Designing a minibinder against a J domain-containing protein

The site on this J domain-containing protein poses a problem of mixed chemistry. Its largely helical surface places a tryptophan and other nonpolar side chains among acidic, basic and amide groups. A binder must cover the nonpolar surface without stranding polar groups that would otherwise be satisfied by water. All structures and binding outcomes here are computer predictions, not measurements.

Target sequence: MNNYFELLGIEKKYDIDLSDLDRQYFAMQLKYHPDRTNSNTEKQKNLAISIELNKAYSTLKDDLARAEYLLLLNNIVLDDLKVRQGISKEQLNVVWSELEFVETTEDLTKLEHMLNNKILEKQQLTKSLTTAFQNQNMQDAVDSTIRFKYLKNLINNIQLKIKSCK

The starting binder, 86 residues long: MNLRKIRKDVRKVLRFPRGILRNGDDIDEDEFEEYEELAYKLYEEALEELSEEDDDDEDGDGLGNLRFLLILFFAFFDYFKEEKKQ

Structure prediction before any mutation:
Amino acid sequence: MNNYFELLGIEKKYDIDLSDLDRQYFAMQLKYHPDRTNSNTEKQKNLAISIELNKAYSTLKDDLARAEYLLLLNNIVLDDLKVRQGISKEQLNVVWSELEFVETTEDLTKLEHMLNNKILEKQQLTKSLTTAFQNQNMQDAVDSTIRFKYLKNLINNIQLKIKSCK
Amino acid sequence: MNLRKIRKDVRKVLRFPRGILRNGDDIDEDEFEEYEELAYKLYEEALEELSEEDDDDEDGDGLGNLRFLLILFFAFFDYFKEEKKQ
């Protein structure tokens, strides 16, 4: 069975061109649109392909899902237990402190400053993910993906807090 | 299932580690067990709702976000149990 990168004709790597991904997805969906055939059998085949294309696109479009899919292609399933066991005590203490700060702080300037810093940290983590997958360093890829999961969660919490303060 | 109640209960569970980490509070073993049971119950409820399709909300208060916060809580409990054996 072809993987999602092969299905969409995209190079298998973390740092993909999202505009190219969009173009490939829409071109493939036009090709397999059910209205292009009168046969019921062919319509069902095209619908099945279109569903698989949508799964591939949704997965590769999302930066976290893409990392998890690349891990899966390397026979690593990043399930809840693996995430739970992969969070270090040092990371957990930091994360707990950050979640408490977001919950208790009502100063918008501090929250926006924290948000900007975390967005920059996420950008640096994206580079770490790219390097880890390029070098086939799967332990670094797992560690970086776990950090990516909690960083996205923290950014989301900050954004919700800012919204509630306005 | 009441998503509003689940969010409230998760926030209550997440406050528990703050007391320990921030103040060095000793934990009552019965209280610890009570929070652990609640966290497992909330985690199972979140998994059931996610299997119904779906949806991590765009606003980030969805069940996927709560699920991840509960994973962090379980990781804390693992370390707390390990330290208690010493």

In the starting model, the binder's helix 1 lies against target Trp96 and pairs arginines with target Glu100 and Glu103. Helix 2 reaches target Asp80, while helix 3 runs from target Asn153 past Leu92 to Arg84 and Lys89. Each variant is made from, and compared with, the reference, meaning the best design so far. Residues belong to the binder unless identified as the target's.

1. Changing arginine 18 to tyrosine, leucine 47 to valine, aspartate 59 to lysine and aspartate 78 to glutamine reduces predicted binding. In the reference, Arg18 on helix 1 forms a salt bridge with target Glu103, and Asp78 on helix 3 forms one with target Arg84; the other edited residues make little or no contact. Neutralizing these charges may contribute, but the variant has no reliable pose to inspect. The starting design remains the reference.

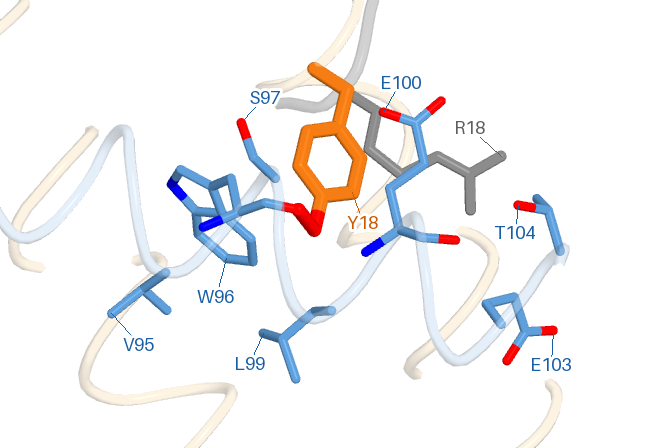
Arginine 18 to tyrosine near target Trp96, Glu100 and Glu103, with the old side chain gray, the new one orange and target residues blue. Dashes in these pictures mark polar contacts in a single prediction; the text goes by what most predictions agree on, which may be fewer bonds.

2. The variant with leucine 14 to alanine and proline 17 to leucine ranks higher. Both positions face target Trp96 from helix 1. Ala14 gives up most of its predecessor's contact, while Leu17 packs against the ring as proline did. Proline lacks the amide hydrogen that helices use for backbone bonding, so its replacement plausibly steadies the helix, although the edits are not tested separately. Both are carried forward.

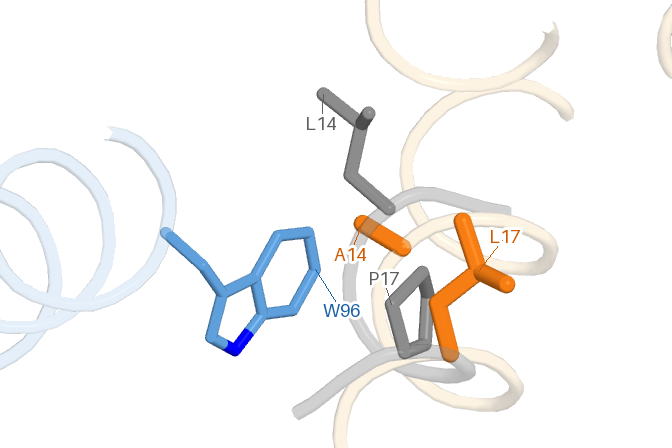
Proline 17 to leucine and leucine 14 to alanine beside target Trp96.

3. A single edit, phenylalanine 68 to glutamine, gives a predicted gain. On helix 3, Phe68 lay against target Lys149, Tyr150 and Asn153. Gln68 keeps the Tyr150 contact and adds a hydrogen bond to it involving the backbone, while Leu72 regains contact with target Leu92. A flexible amide appears to suit this partly polar patch better than a phenyl ring. Gln68 joins the reference.

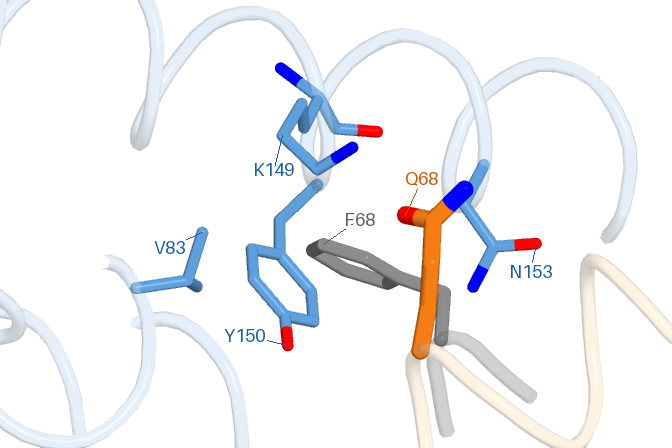
Phenylalanine 68 to glutamine among target Val83, Lys149, Tyr150 and Asn153.

4. Together, leucine 21 to valine, leucine 72 to phenylalanine and phenylalanine 76 to tyrosine are predicted to be deleterious. The shorter Val21 scarcely reaches target Trp96. On helix 3, Phe72 exchanges contacts with target Leu92 and Val95 for one with target Ile87, and Tyr76 adds a hydrogen bond to the backbone of target Leu92. That bond may not repay the disturbed nonpolar packing. The reference stands.

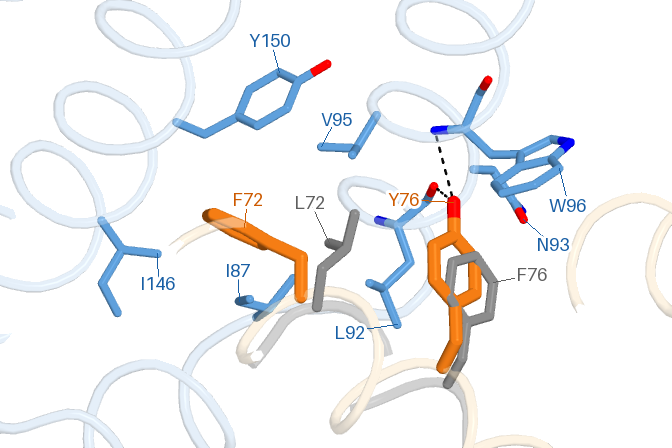
Leucine 72 to phenylalanine and phenylalanine 76 to tyrosine near target Ile87, Leu92, Trp96 and Tyr150.

5. Combining leucine 21 to isoleucine, asparagine 65 to phenylalanine, leucine 69 to tryptophan and aspartate 78 to glutamate brings a large predicted loss. Ile21 and Glu78 preserve their predecessors' contacts. On helix 3, both new rings pack against target Leu99, but Phe65 cannot supply the hydrogen bond that Asn65 made to target Asn157. Tyr40 also loses its bond to target Arg84. The added bulk seems to come at the expense of polar pairing, and the edits are dropped.

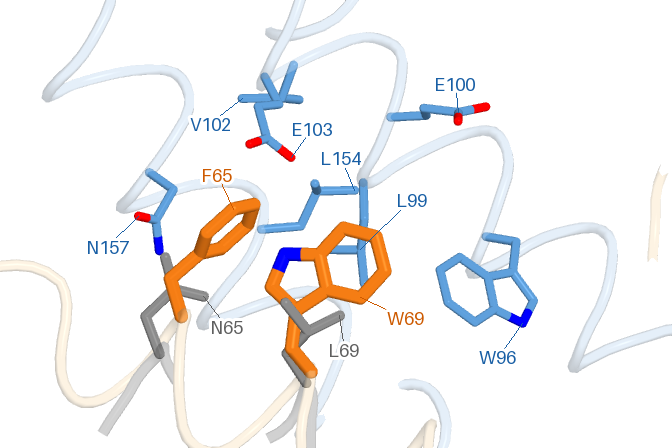
Asparagine 65 to phenylalanine and leucine 69 to tryptophan near target Trp96, Leu99 and Asn157, with the old binder laid onto the new pose.

6. With arginine 18 to phenylalanine, leucine 21 to asparagine, tyrosine 40 to glutamate and phenylalanine 76 to tyrosine, the design ranks far lower. In the reference, Arg18 pairs with target Glu100, Tyr40 on helix 2 bonds to target Arg84, and Leu21 and Phe76 cover target Trp96. Making that cover more polar could be costly, but no dependable pose emerges to show it. Nothing is retained.

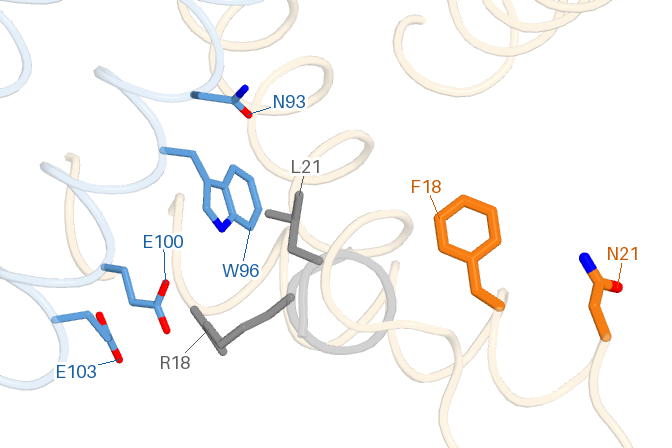
Arginine 18 to phenylalanine and leucine 21 to asparagine near target Trp96 and Glu100, with the variant laid onto the earlier pose.

7. Alanine 14 to threonine, arginine 67 to isoleucine, leucine 69 to tyrosine and tyrosine 79 to arginine yield what is expected to be a much weaker binder. Thr14 still only grazes target Trp96. Along helix 3, Tyr69 packs on target Leu99, and Arg79 adds hydrogen bonds to the target backbone at Arg84, Gln85 and Ile87. However, Ile67 forfeits the salt bridge to target Asp80, and Phe76 leaves target Trp96. These losses may outweigh the new bonds, and the reference is kept.

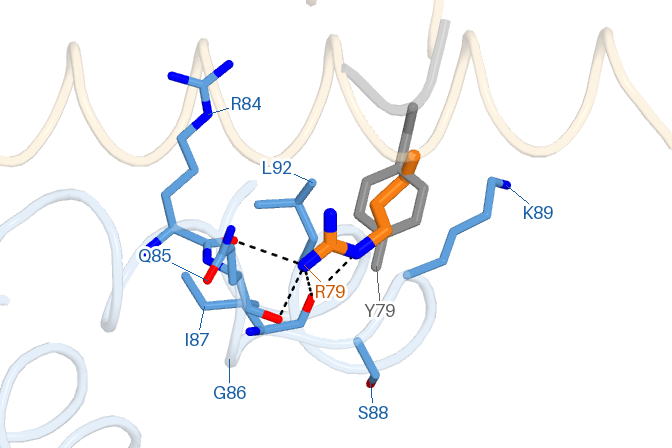
Tyrosine 79 to arginine beside target Arg84, Gln85, Ile87 and Lys89.

8. Predicted binding is greatly reduced by arginine 67 to glutamate, leucine 72 to alanine, phenylalanine 76 to tyrosine and glutamate 83 to glutamine, all on helix 3. Glu67 places a negative charge beside target Asp80, turning a salt bridge into a likely repulsion. The pose shifts, Ala72 lacks leucine's contacts with target Leu92 and Val95, and Gln83 loses a marginal contact with target Lys89. Tyr76 again bonds to the backbone of target Leu92, but the set is discarded.

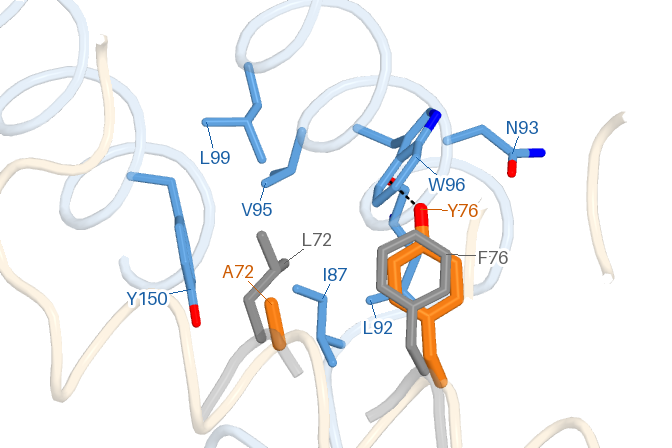
Leucine 72 to alanine and phenylalanine 76 to tyrosine near target Leu92, Val95, Trp96 and Tyr150.

9. The combination of leucine 72 to methionine, alanine 75 to valine and aspartate 78 to leucine ranks much lower. In the reference, Leu72 and Ala75 sit against target Leu92, and Asp78 pairs with target Arg84. Branched valine may crowd this face of helix 3, and leucine cannot balance an arginine's charge. Without a credible pose, these remain conjectures. The reference does not change.

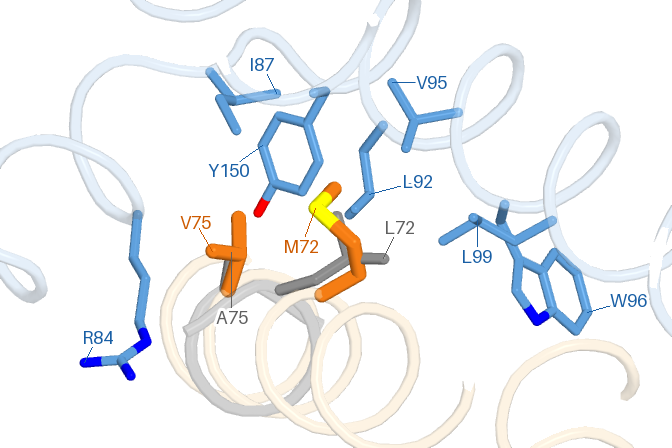
Leucine 72 to methionine and alanine 75 to valine near target Arg84, Leu92 and Val95.

10. Arginine 18 to histidine, tyrosine 43 to arginine, aspartate 61 to glutamate and leucine 72 to phenylalanine are jointly predicted to be strongly deleterious. His18 replaces the salt bridge to target Glu100 with a hydrogen bond and touches target Trp96. On helix 2, Arg43 loses the packing and hydrogen bond that tyrosine gave target Asp80, showing that an opposite charge does not guarantee a salt bridge. Glu61 makes weaker contact with target Leu160, and Phe72 again trades target Leu92 for Ile87. None is kept.

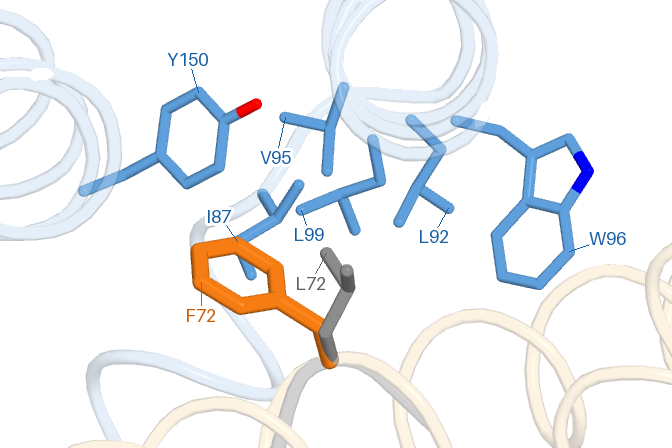
Leucine 72 to phenylalanine among target Ile87, Leu92, Val95 and Tyr150.

11. Leucine 69 to tryptophan, isoleucine 71 to alanine, phenylalanine 73 to leucine and phenylalanine 74 to lysine produce a large predicted loss. Trp69 gains packing and a hydrogen bond to target Glu103, but the pose shifts and Leu73 makes little contact with target Trp96. Ala71 gives up isoleucine's packing on target Asp80, Val83 and Arg84, while Lys74 puts a like charge where a ring lay against that arginine. Loosening this side of helix 3 plausibly explains why Tyr40 and Tyr43 also lose their hydrogen bonds. The variant is set aside.

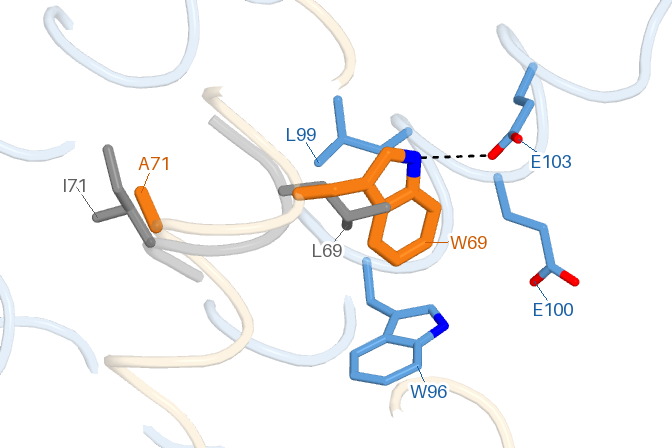
Leucine 69 to tryptophan and isoleucine 71 to alanine, with target Trp96, Leu99, Glu100 and Glu103, and the old binder laid onto the new pose.

12. A design carrying alanine 14 to leucine, arginine 18 to serine, leucine 69 to phenylalanine and phenylalanine 73 to isoleucine ranks far lower. Leu14 and Ile73 pack on target Trp96, and Phe69 on target Leu99. Ser18 hydrogen-bonds to target Glu100 but offers neither arginine's charge nor its packing. A small side chain may leave too much of this surface uncovered, though the contacts only partly account for so large a drop. The reference holds.

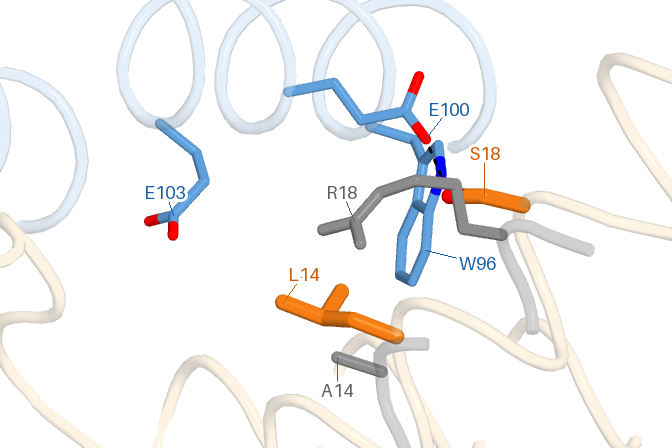
Arginine 18 to serine and alanine 14 to leucine near target Trp96, Glu100 and Glu103.

13. Predicted binding is improved by arginine 18 to phenylalanine, glycine 19 to tryptophan and phenylalanine 73 to alanine. Phe18 gives up a salt bridge but spreads across target Trp96, Leu99, Glu100 and Glu103, while Arg15 now pairs with that Glu103. Trp19 makes no lasting contact, and Ala73 largely withdraws from target Trp96. Helix 1 appears to gain nonpolar cover while still meeting the acidic residues. Phe18 also occurred in variant 6, so its value may depend on the accompanying edits. All three enter the reference.

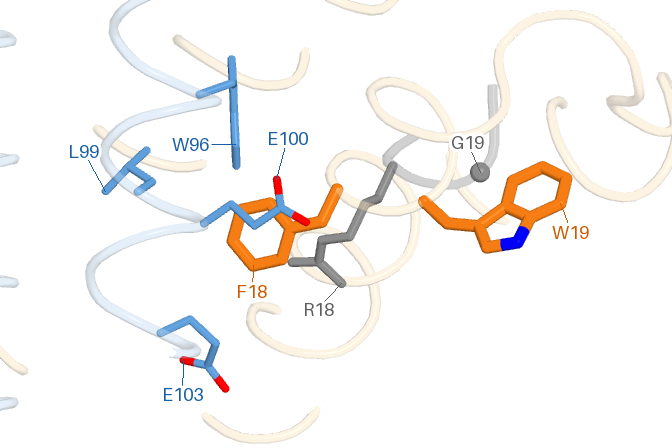
Arginine 18 to phenylalanine and glycine 19 to tryptophan, with target Trp96, Leu99, Glu100 and Glu103.

14. Leucine 17 to tyrosine, phenylalanine 18 to asparagine, leucine 69 to serine and alanine 73 to isoleucine make the design rank much lower. Tyr17 and Ile73 pack on target Trp96, and Ser69 trades packing on target Leu99 and Asn153 for a hydrogen bond to the latter. Asn18 bonds to target Trp96 but loses the ring's broad contact, so both positions 18 and 69 release target Leu99. This uncovering is a plausible cost, and the edits are not adopted.

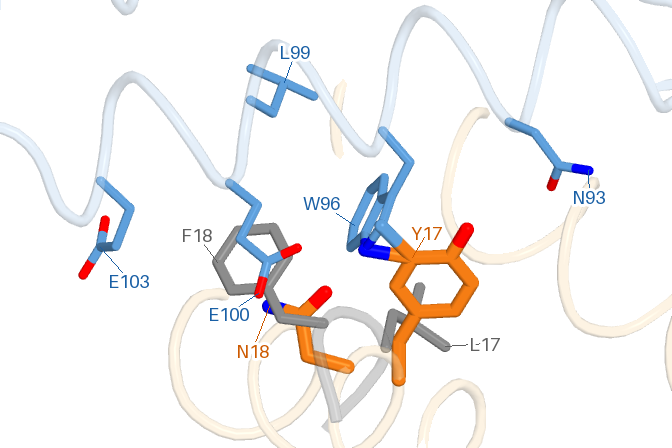
Phenylalanine 18 to asparagine and leucine 17 to tyrosine near target Trp96, Leu99 and Glu100.

15. A large predicted loss follows phenylalanine 18 to glutamate, arginine 67 to glutamine, phenylalanine 74 to leucine and glutamate 83 to aspartate. Leu74 and Asp83 keep their partners, target Arg84 and Lys89. Glu18, however, sheds most of the ring's packing and approaches the like charge of target Glu100, and Arg15 loses its salt bridge. Gln67 offers target Asp80 only a neutral hydrogen bond. Poorer charge matching is the likely reason, and the reference stays.

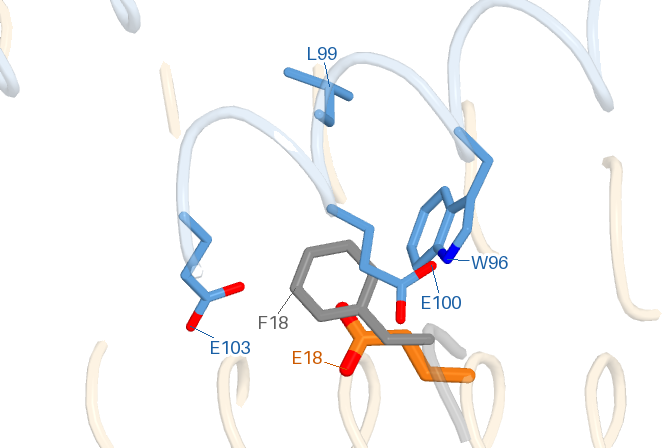
Phenylalanine 18 to glutamate among target Trp96, Leu99, Glu100 and Glu103.

16. Arginine 15 to tyrosine, arginine 22 to leucine, leucine 72 to methionine and aspartate 78 to glutamine give a design expected to be a far weaker binder. Met72 replaces a residue packed among target Leu92, Val95, Trp96 and Tyr150. The other edits remove the charges that paired with target Glu103, Glu100 and Arg84, respectively. This probably matters, although the binder cannot be placed with confidence. The edits are abandoned.

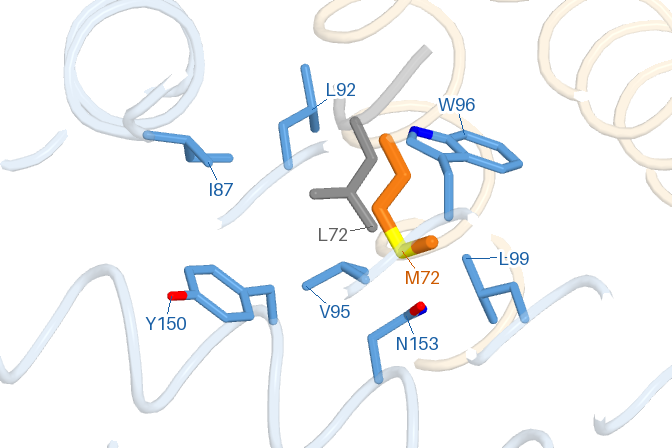
Leucine 72 to methionine near target Leu92, Val95, Trp96 and Tyr150, with the variant laid onto the earlier pose.

17. Aspartate 26 to glutamate, glycine 60 to arginine, leucine 69 to serine and leucine 72 to glycine are together predicted to be beneficial. Positions 26, in a loop, and 60, on helix 3, make no steady target contact before or after. Ser69 again exchanges packing for a hydrogen bond to target Asn153, this time with Phe18 present to cover target Leu99. Gly72 loses all of leucine's packing but keeps the backbone hydrogen bond to target Trp96. Smaller residues may let helix 3 settle more comfortably, but the contacts do not establish this, and Ala72 and Ser69 each appeared in lower-ranked variants. All four edits are retained.

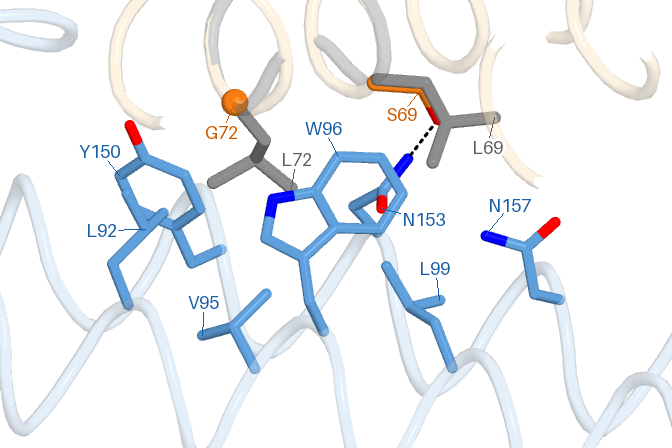
Leucine 72 to glycine and leucine 69 to serine near target Trp96, Leu99, Tyr150 and Asn153.

Variant 17 is the best design overall, combining its own edits with those of variants 2, 3 and 13. It ranks far higher than the start, and its interface is predicted with confidence.

Final sequence: MNLRKIRKDVRKVARFLFWILRNGDEIDEDEFEEYEELAYKLYEEALEELSEEDDDDEDRDGLGNLRQSLIGAFAFFDYFKEEKKQ

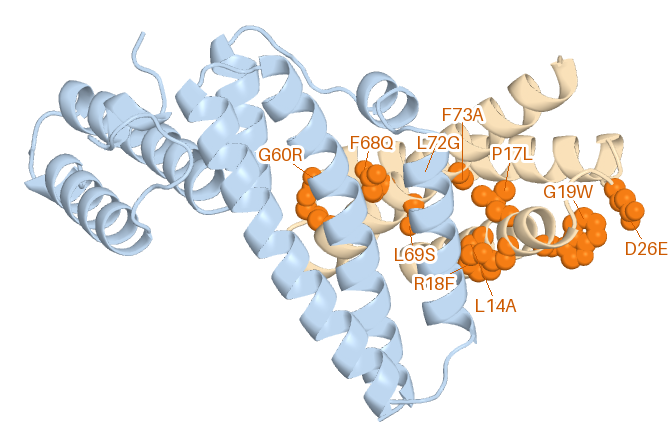
The whole final complex, with the target pale blue, the binder pale orange and side chains that differ from the start as orange spheres.

The predictions favor a nonpolar cover for target Trp96, supplied by Ala14, Leu17, Phe18 and Leu21 on helix 1 and Ala73 and Phe76 on helix 3. Around it, they favor matched charges: Arg11 and Arg15 for target Glu103, Arg22 for target Glu100, Arg67 for target Asp80, Asp78 for target Arg84 and Glu83 for target Lys89. Ile71, Phe74, Ala75 and Tyr79 pack along the target from Asp80 to Leu92, supported by hydrogen bonds from Tyr40 and Tyr43. Near target Asn153, the preferred side chains are neutral and polar, namely Asn65, Gln68 and Ser69, with glycine nearby at position 72.

The predictions disfavor designs with aromatic bulk at positions 65, 69 or 72, small polar or acidic residues at 18, a truncated side chain at 71, or like charges beside target Asp80, Arg84 and Glu100. Every variant that removes Arg67 or Asp78 also ranks lower. Only Gln68 is tested alone, so the other preferences are inferences from edits made in combination.